Improving a Minibinder Against the Acetolactate Synthase 2 Small Subunit, One Mutant at a Time

The target is the acetolactate synthase 2 small subunit from Gammaproteobacteria.

Target sequence: MKHQLSIVANNRSAVLERILRVVRHRGFELTAMSMPQVSGSQIQLALSVCGEYPITQLNKQLDKLIDVTDVTVQKAHQDALNAGRAAV
Starting binder: NKKKKKLLKKLKKLFKKFKKHQKEFKKDLEKVLKEIEEEEEEEEEEEEGKKLLKIYEKLMKAFAGPGHVIEFRGEAQRIFEEILRVLDELIELS

Structure prediction before any mutation:
Amino acid sequence: MKHQLSIVANNRSAVLERILRVVRHRGFELTAMSMPQVSGSQIQLALSVCGEYPITQLNKQLDKLIDVTDVTVQKAHQDALNAGRAAV
Amino acid sequence: NKKKKKLLKKLKKLFKKFKKHQKEFKKDLEKVLKEIEEEEEEEEEEEEGKKLLKIYEKLMKAFAGPGHVIEFRGEAQRIFEEILRVLDELIELS
Repeated sequence: MKHQLSIVANNRSAVLERILRVVRHRGFELTAMSMPQVSGSQIQLALSVCGEYPITQLNKQLDKLIDVTDVTVQKAHQDALNAGRAAV
Repeated sequence: NKKKKKLLKKLKKLFKKFKKHQKEFKKDLEKVLKEIEEEEEEEEEEEEGKKLLKIYEKLMKAFAGPGHVIEFRGEAQRIFEEILRVLDELIELS
């Protein structure tokens, strides 16, 4: 099953690695990534993930990270990450 | 540290493979490879994991910035996941 996540986090060292580590540790595969907004204080991260475990558990674990302020699961549909579909 | 040196060589190899799949960001990837080679030579620093993590985050911000999306398909996905795994091991050794 494919899922789209929108994450808002503090722009601190290692926050991206910690987010992606949780995604991987929860058994999800990362299929696409973008950062629509990056500022000195916050980042907005858009992830496309694939997995068979409940996405709500991933959402809860990401929400617990100290620098993550919001996690939203979006409906499974065509990637909102349009430009990256041709990437390689 | 012998383990760190081996992991750095593996990371360098993985980034070279990843560079072949990411034609649009070739110059940025070459800068990352140069920094990994410098890290490989300097083994005296206790903070190698943090330096590599900064390099990693600069790379991802450049690839996935506004208007850019990284898509991971097939071999590129496997290479990227292996890069993350190696980075995790390097951070734990730091």

Every structure and every effect on binding described here was computed by a prediction model, not measured, so whether any of these designs really binds is unknown.

The Glu71Tyr + Phe72His + Phe80Ala form of the binder was predicted to grip the target less tightly than the parent, here the starting design, which was kept. In the parent, Phe72, in a loop, lay against the target's Leu30, Thr31, Ala32 and Met33, and its backbone hydrogen-bonded with Thr31. Glu71 and Phe80 made only light contact. The mutant's pose was too uncertain to read new contacts from. Losing two large aromatic side chains may have cost greasy contact, but the three mutations cannot be separated.

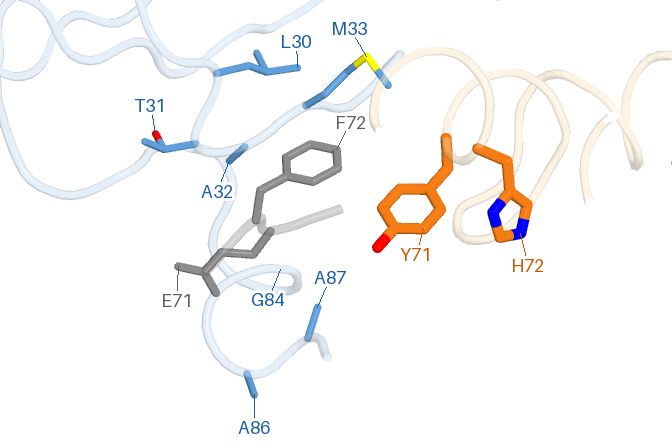
Phe72His and Glu71Tyr near the target's Leu30, Thr31, Ala32 and Met33, with the old side chains in gray, the new ones in orange and the target in blue. In every panel, a dashed line is a polar contact in that particular model; some don't hold up in repeat predictions, and the text doesn't count them.

The Pro66Thr + Arg73Lys + Phe80Lys + Ile91Val variant was predicted to be a weaker binder than the parent, which stayed in place. Phe80, on the binder's fourth helix, had touched the target's Leu30 lightly, and Ile91, further along that helix, had rested on the target's Glu17. Pro66 had only brushed Met35 and Pro36, and Arg73 had no steady contact. Again the pose was unreliable. A charged lysine is a poor replacement for phenylalanine beside a leucine, which may have contributed, though any of the four could be responsible.

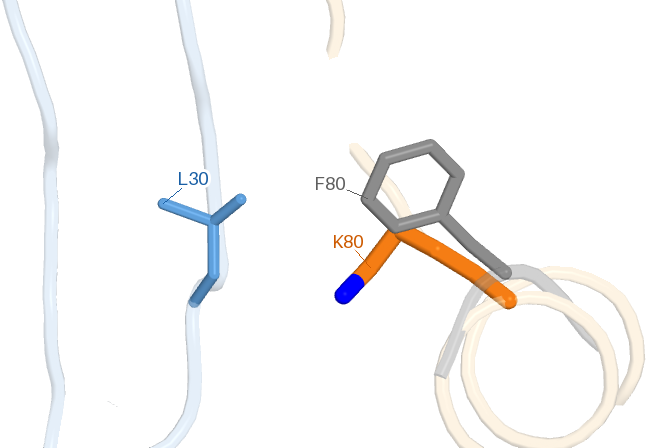
Phe80Lys on the binder, with the target's Leu30.

Glu81Asp was expected to leave binding about as it was, so the parent was not replaced. In the parent, Glu81 on the fourth helix sat near the target's Glu29, a like charge. In the mutant, Asp81 formed a salt bridge with the target's Arg24 instead. Both side chains are acidic, and the shorter one appeared to serve about as well overall, despite the more favorable pairing.

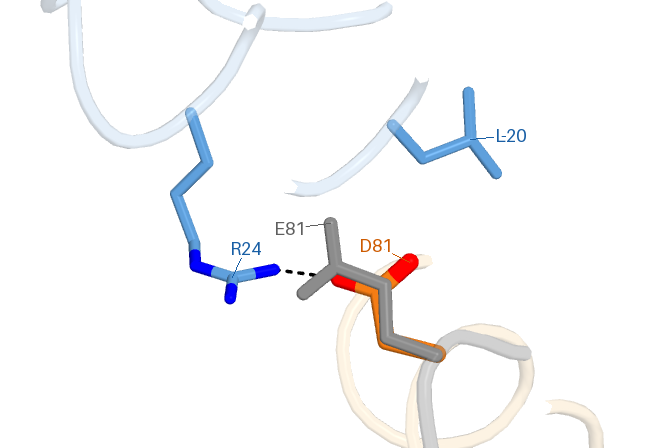
Glu81Asp on the binder, with the target's Leu20 and Arg24.

In silico, Asp88Ser should raise affinity for the target, and this mutant became the new parent. Asp88, near the end of the fourth helix, had formed a salt bridge with the target's Arg24 but also lay close to Glu17, another negative charge. Ser88 gave up that salt bridge and hydrogen-bonded to the target's Ser13, while the binder's Arg78 came to rest on Arg24. Removing the repulsion from Glu17 probably helped, since serine is small, polar and uncharged.

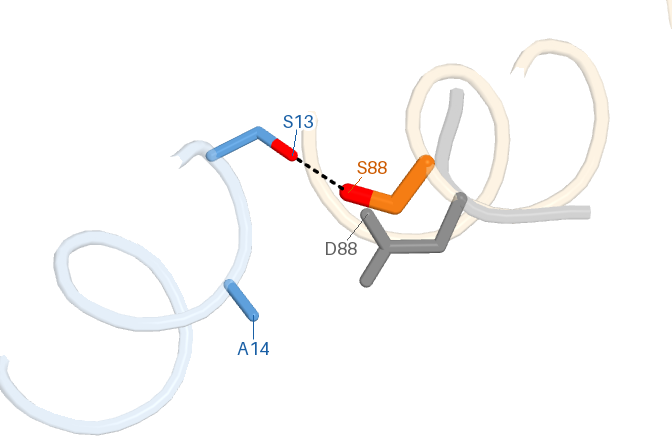
Asp88Ser on the binder, with the target's Ser13 and Ala14.

Under Lys10Glu + Glu39Val + Ile70Leu, the affinity of this binder was predicted to move upward, and the triple mutant became the parent. Residues 10 and 39, on the first and second helices, had no steady contact with the target before or after. Residue 70, in the loop ahead of the fourth helix, kept its backbone hydrogen bond with the target's Met33. Leucine and isoleucine are similarly greasy, so the contacts do not explain the gain, nor can it be assigned to one mutation.

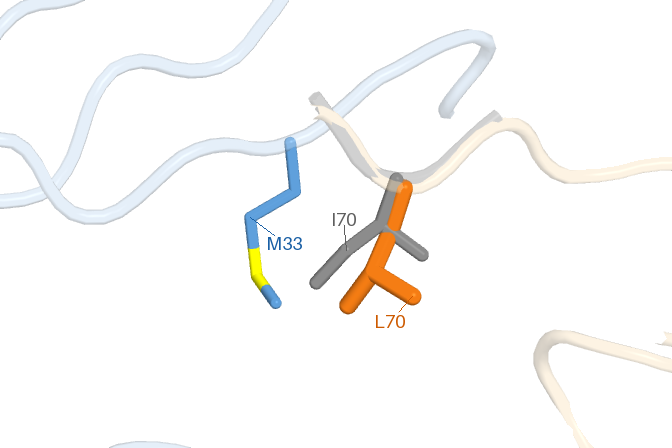
Ile70Leu on the binder, with the target's Met33.

Once Leu52Phe was made, the interaction with the target was predicted to be preserved much as in the parent, which was retained. Residue 52 is on the third helix but had no steady contact with the target as either leucine or phenylalanine. A larger side chain that does not reach the target would be expected to add little directly.

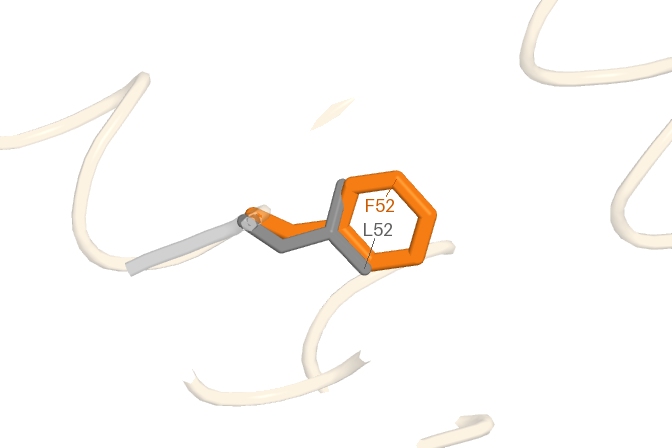
Leu52Phe on the binder, with no target residue close enough to be drawn.

The Phe63Ala + Glu81Asp + Ser88Leu form of the binder was predicted to grip the target far less tightly, and the parent was kept. In it, Phe63 on the third helix lay against the target's Met35, Glu81 contacted Leu20 and paired with Arg24, and Ser88 hydrogen-bonded to Ser13. No trustworthy pose emerged for the mutant. Leucine cannot make a side-chain hydrogen bond and alanine is much smaller than phenylalanine, so either change could have hurt; the combination does not say which did.

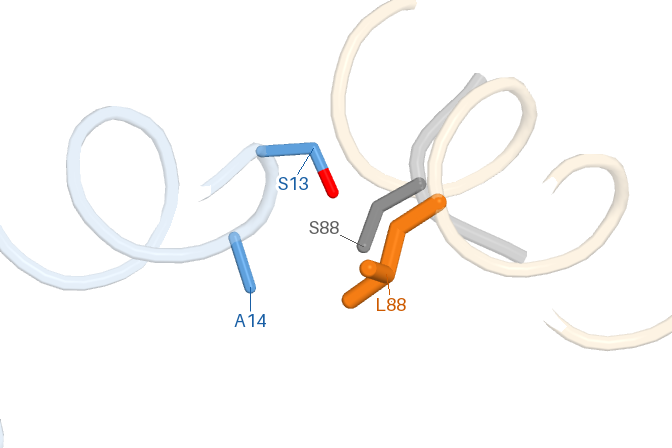
Ser88Leu on the binder, with the target's Ser13 and Ala14.

The Tyr56Phe variant was predicted to be a stronger binder than the parent and took its place. Tyr56, on the third helix, had hydrogen-bonded to the target's Asn11 and rested on Ser13. Phe56 lost the hydrogen bond but lay against Asn11, Arg12 and Ser13. Nearby, the binder's Leu84 gained contact with Ser13, and Ser88 gained a hydrogen bond to the backbone of Ala14. The broader contact seems to have outweighed the lost hydroxyl group.

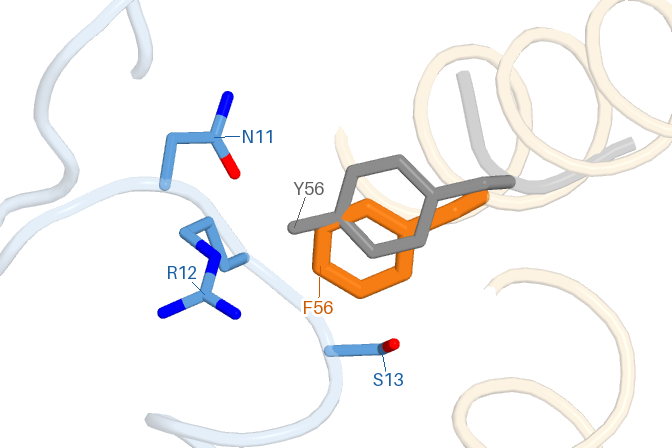
Tyr56Phe on the binder, with the target's Asn11, Arg12 and Ser13.

Phe56Gln + Ala64Met + Phe72Ser + Leu84Arg was expected to weaken binding severely, and the parent remained. There, Phe56 covered Asn11, Arg12 and Ser13 of the target, Ala64 touched Val38, Phe72 covered the stretch from Leu30 to Met33, and Leu84 contacted Ser13, Leu16 and Glu17. The mutant's pose could not be relied on. Three greasy side chains became polar or charged at once, a likely source of trouble, but their shares are unknown.

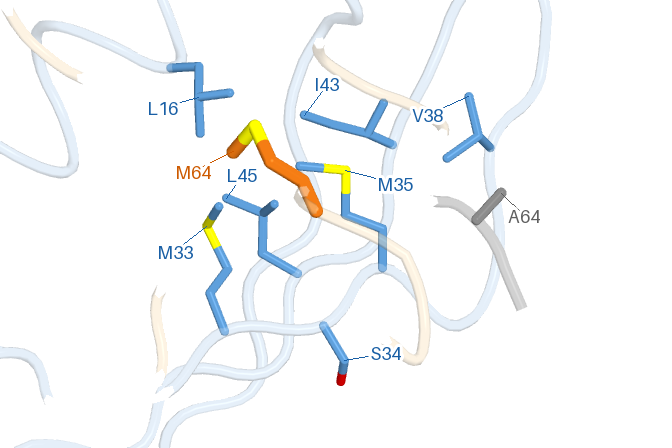
Ala64Met on the binder, with target residues including Met33, Met35 and Val38.

In silico, Leu70Ile should lower affinity for the target, so the parent stood. This mutation alone restored the starting residue at position 70. Both side chains lay against the target's Met33, and both kept the backbone hydrogen bond with it. The listed contacts therefore do not account for the loss; a subtle difference in the fit of the two shapes is possible.

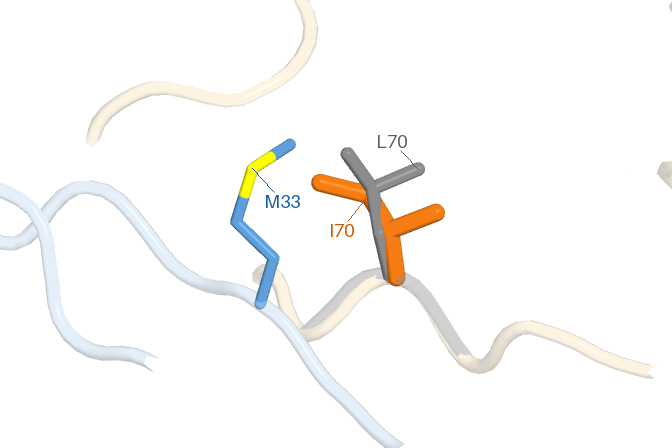
Leu70Ile on the binder, with the target's Met33.

Under Phe72Gln, the affinity of this binder was predicted to move sharply downward, and the parent was kept. Phe72 had covered Leu30, Thr31, Ala32 and Met33 of the target, with its backbone bonded to Thr31. With glutamine there, the model gave no dependable pose. Here a single mutation was enough, which suggests that a polar side chain poorly replaces an aromatic one against this largely greasy strand.

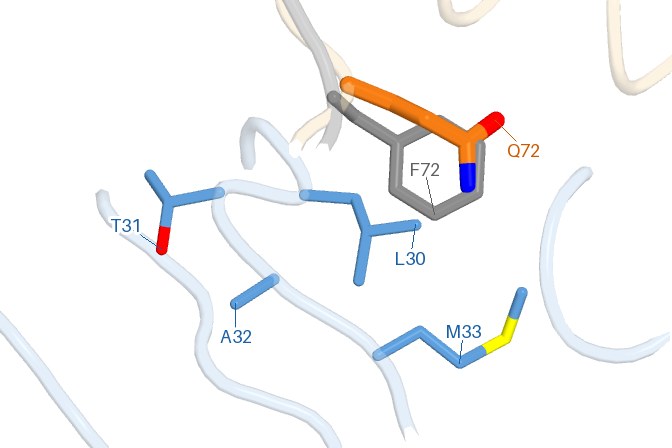
Phe72Gln on the binder, with the target's Leu30, Thr31, Ala32 and Met33.

Once Gly65Val + His68Thr + Val69Leu was made, the interaction with the target was predicted to be badly undermined, and the parent was retained. Gly65 had formed a backbone hydrogen bond with the target's Met35; Val65 had no steady contact. Thr68 still touched the target lightly, and Leu69 gained contact with Ala32. Further away, Leu84 lost Ser13 and Ser88 lost its bond to the backbone of Ala14. Valine is bulkier than glycine and may have disturbed the loop, though the three mutations came together.

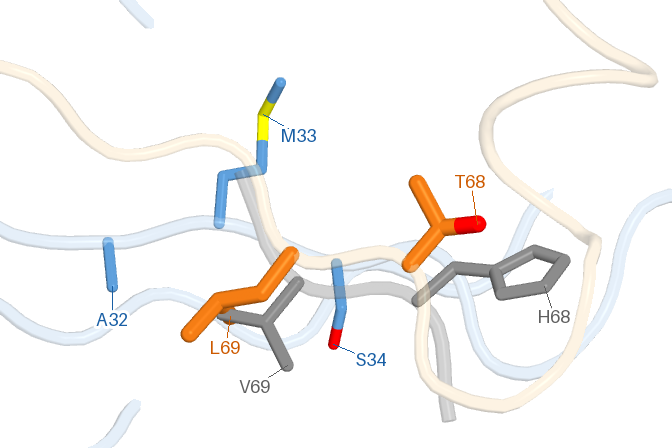
Val69Leu and His68Thr on the binder, with the target's Ala32, Met33 and Ser34.

The Met60Leu form of the binder was predicted to grip the target far less tightly, so the parent held its place. Met60, on the third helix, had rested on the target's Leu16 and Met35. Leu60 contacted Leu16, Leu20 and Met33 instead, and the whole pose shifted: Phe56 left Asn11, Arg12 and Ser13 for Glu17 and Leu20. Both side chains are greasy, so the difference in shape, rather than polarity, probably mattered.

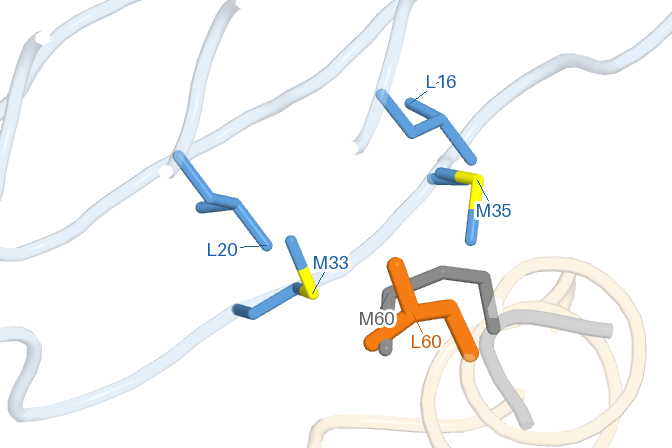
Met60Leu on the binder, with the target's Leu16, Leu20, Met33 and Met35.

The Phe72Asn variant was predicted to be a much weaker binder than the parent, which was kept. Asn72 lost all steady contact with the target, including the backbone bond to Thr31. Phe63 gained contact with Met33 and a backbone bond with Met35, but Gly65 lost its own bond there, and Ala64 and Leu84 lost contacts too. Asparagine is small and polar, and so probably could not replace the phenylalanine's greasy surface.

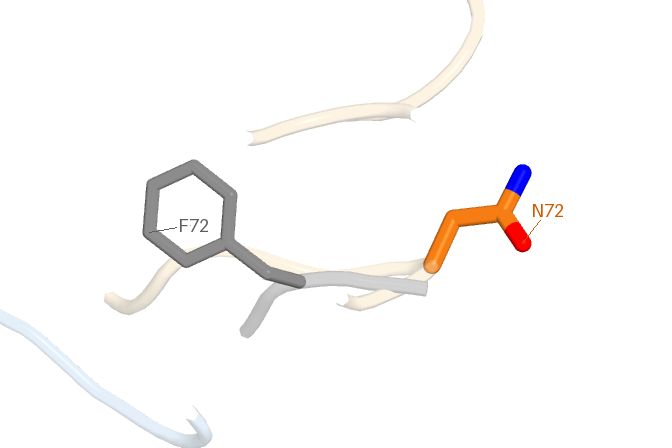
Phe72Asn on the binder, with no target residue close enough to be drawn.

Leu87Thr was expected to weaken binding greatly, and the parent was not replaced. Leu87, on the fourth helix, had only grazed the target's Ser13, and Thr87 had no steady contact. Yet the pose shifted, and Phe56 moved from Asn11, Arg12 and Ser13 to Leu16. So small a direct contact hardly explains so large a loss; the leucine may instead help hold the binder in shape.

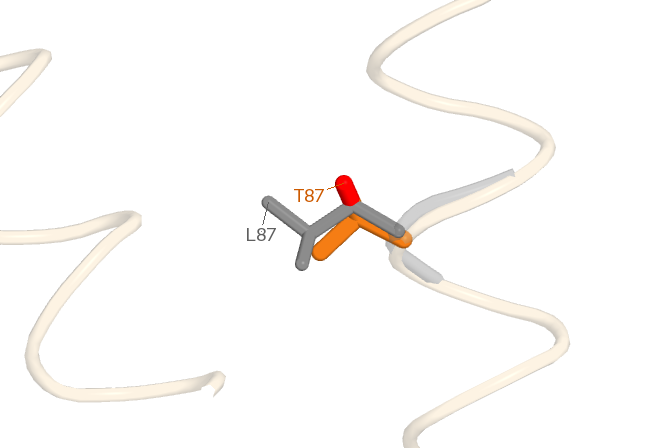
Leu87Thr on the binder, with no target residue close enough to be drawn.

In silico, Leu87Gln should greatly lower affinity for the target, and the parent stayed. Gln87 also lost the light touch on Ser13. Elsewhere, Phe56 lost Asn11, Met60 lost Leu16 and Leu70 lost Met33. Glutamine is longer than threonine but also polar, so a need for a greasy side chain at position 87 would fit both mutants.

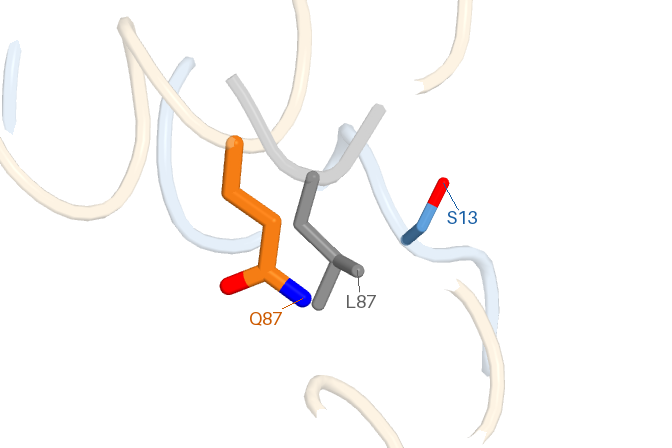
Leu87Gln on the binder, with the target's Ser13.

Under Asn1Ser + Glu71Gln + Ala76Asp + Arg78Leu, the affinity of this binder was predicted to move upward, and this mutant replaced the parent. Arg78, on the fourth helix, had rested on the target's Arg24 despite their matching positive charges. Leu78 kept the contact without the repulsion, a plausible benefit. Residue 71 still touched Thr31 and Ala32 lightly, and residues 1 and 76 had no steady contact, but the gain belongs to the four together.

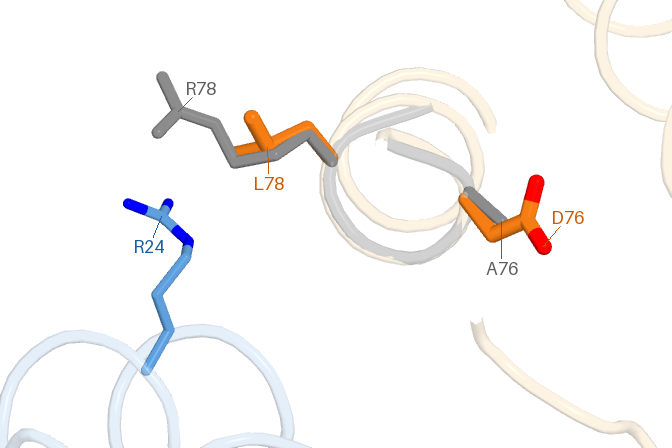
Arg78Leu and Ala76Asp on the binder, with the target's Arg24.

That mutant was the overall best, predicted to bind far better than the starting design.

Final binder: SKKKKKLLKELKKLFKKFKKHQKEFKKDLEKVLKEIEEVEEEEEEEEEGKKLLKIFEKLMKAFAGPGHVLQFRGEDQLIFEEILRVLSELIELS

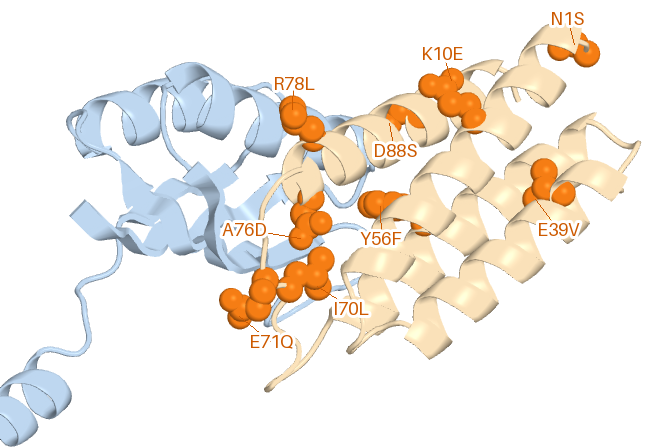
The whole final complex, with the target in pale blue, the binder in pale orange and the side chains that differ from the start as orange spheres.

For this target, the predictions favor a greasy core. Position 72 carries the clearest lesson: keep phenylalanine against Leu30 to Met33, since glutamine and asparagine each failed alone. Position 56 favors phenylalanine over tyrosine beside Asn11, Arg12 and Ser13. Position 60 favors methionine over leucine, and position 70 leucine over isoleucine, so similar greasy residues are not always interchangeable. Position 87 favors leucine over threonine or glutamine, despite its slight contact. Position 88 favors small, polar serine over aspartate, near Ser13 and Glu17. An acidic residue suits position 81, near Arg24, where glutamate and aspartate came out about even. More tentatively, because the mutations came in groups, keep Phe63, Gly65, Phe80 and Leu84, and prefer an uncharged residue such as leucine at 78, against Arg24. Above all, avoid polar replacements in the greasy contacts and like charges facing Glu17 or Arg24.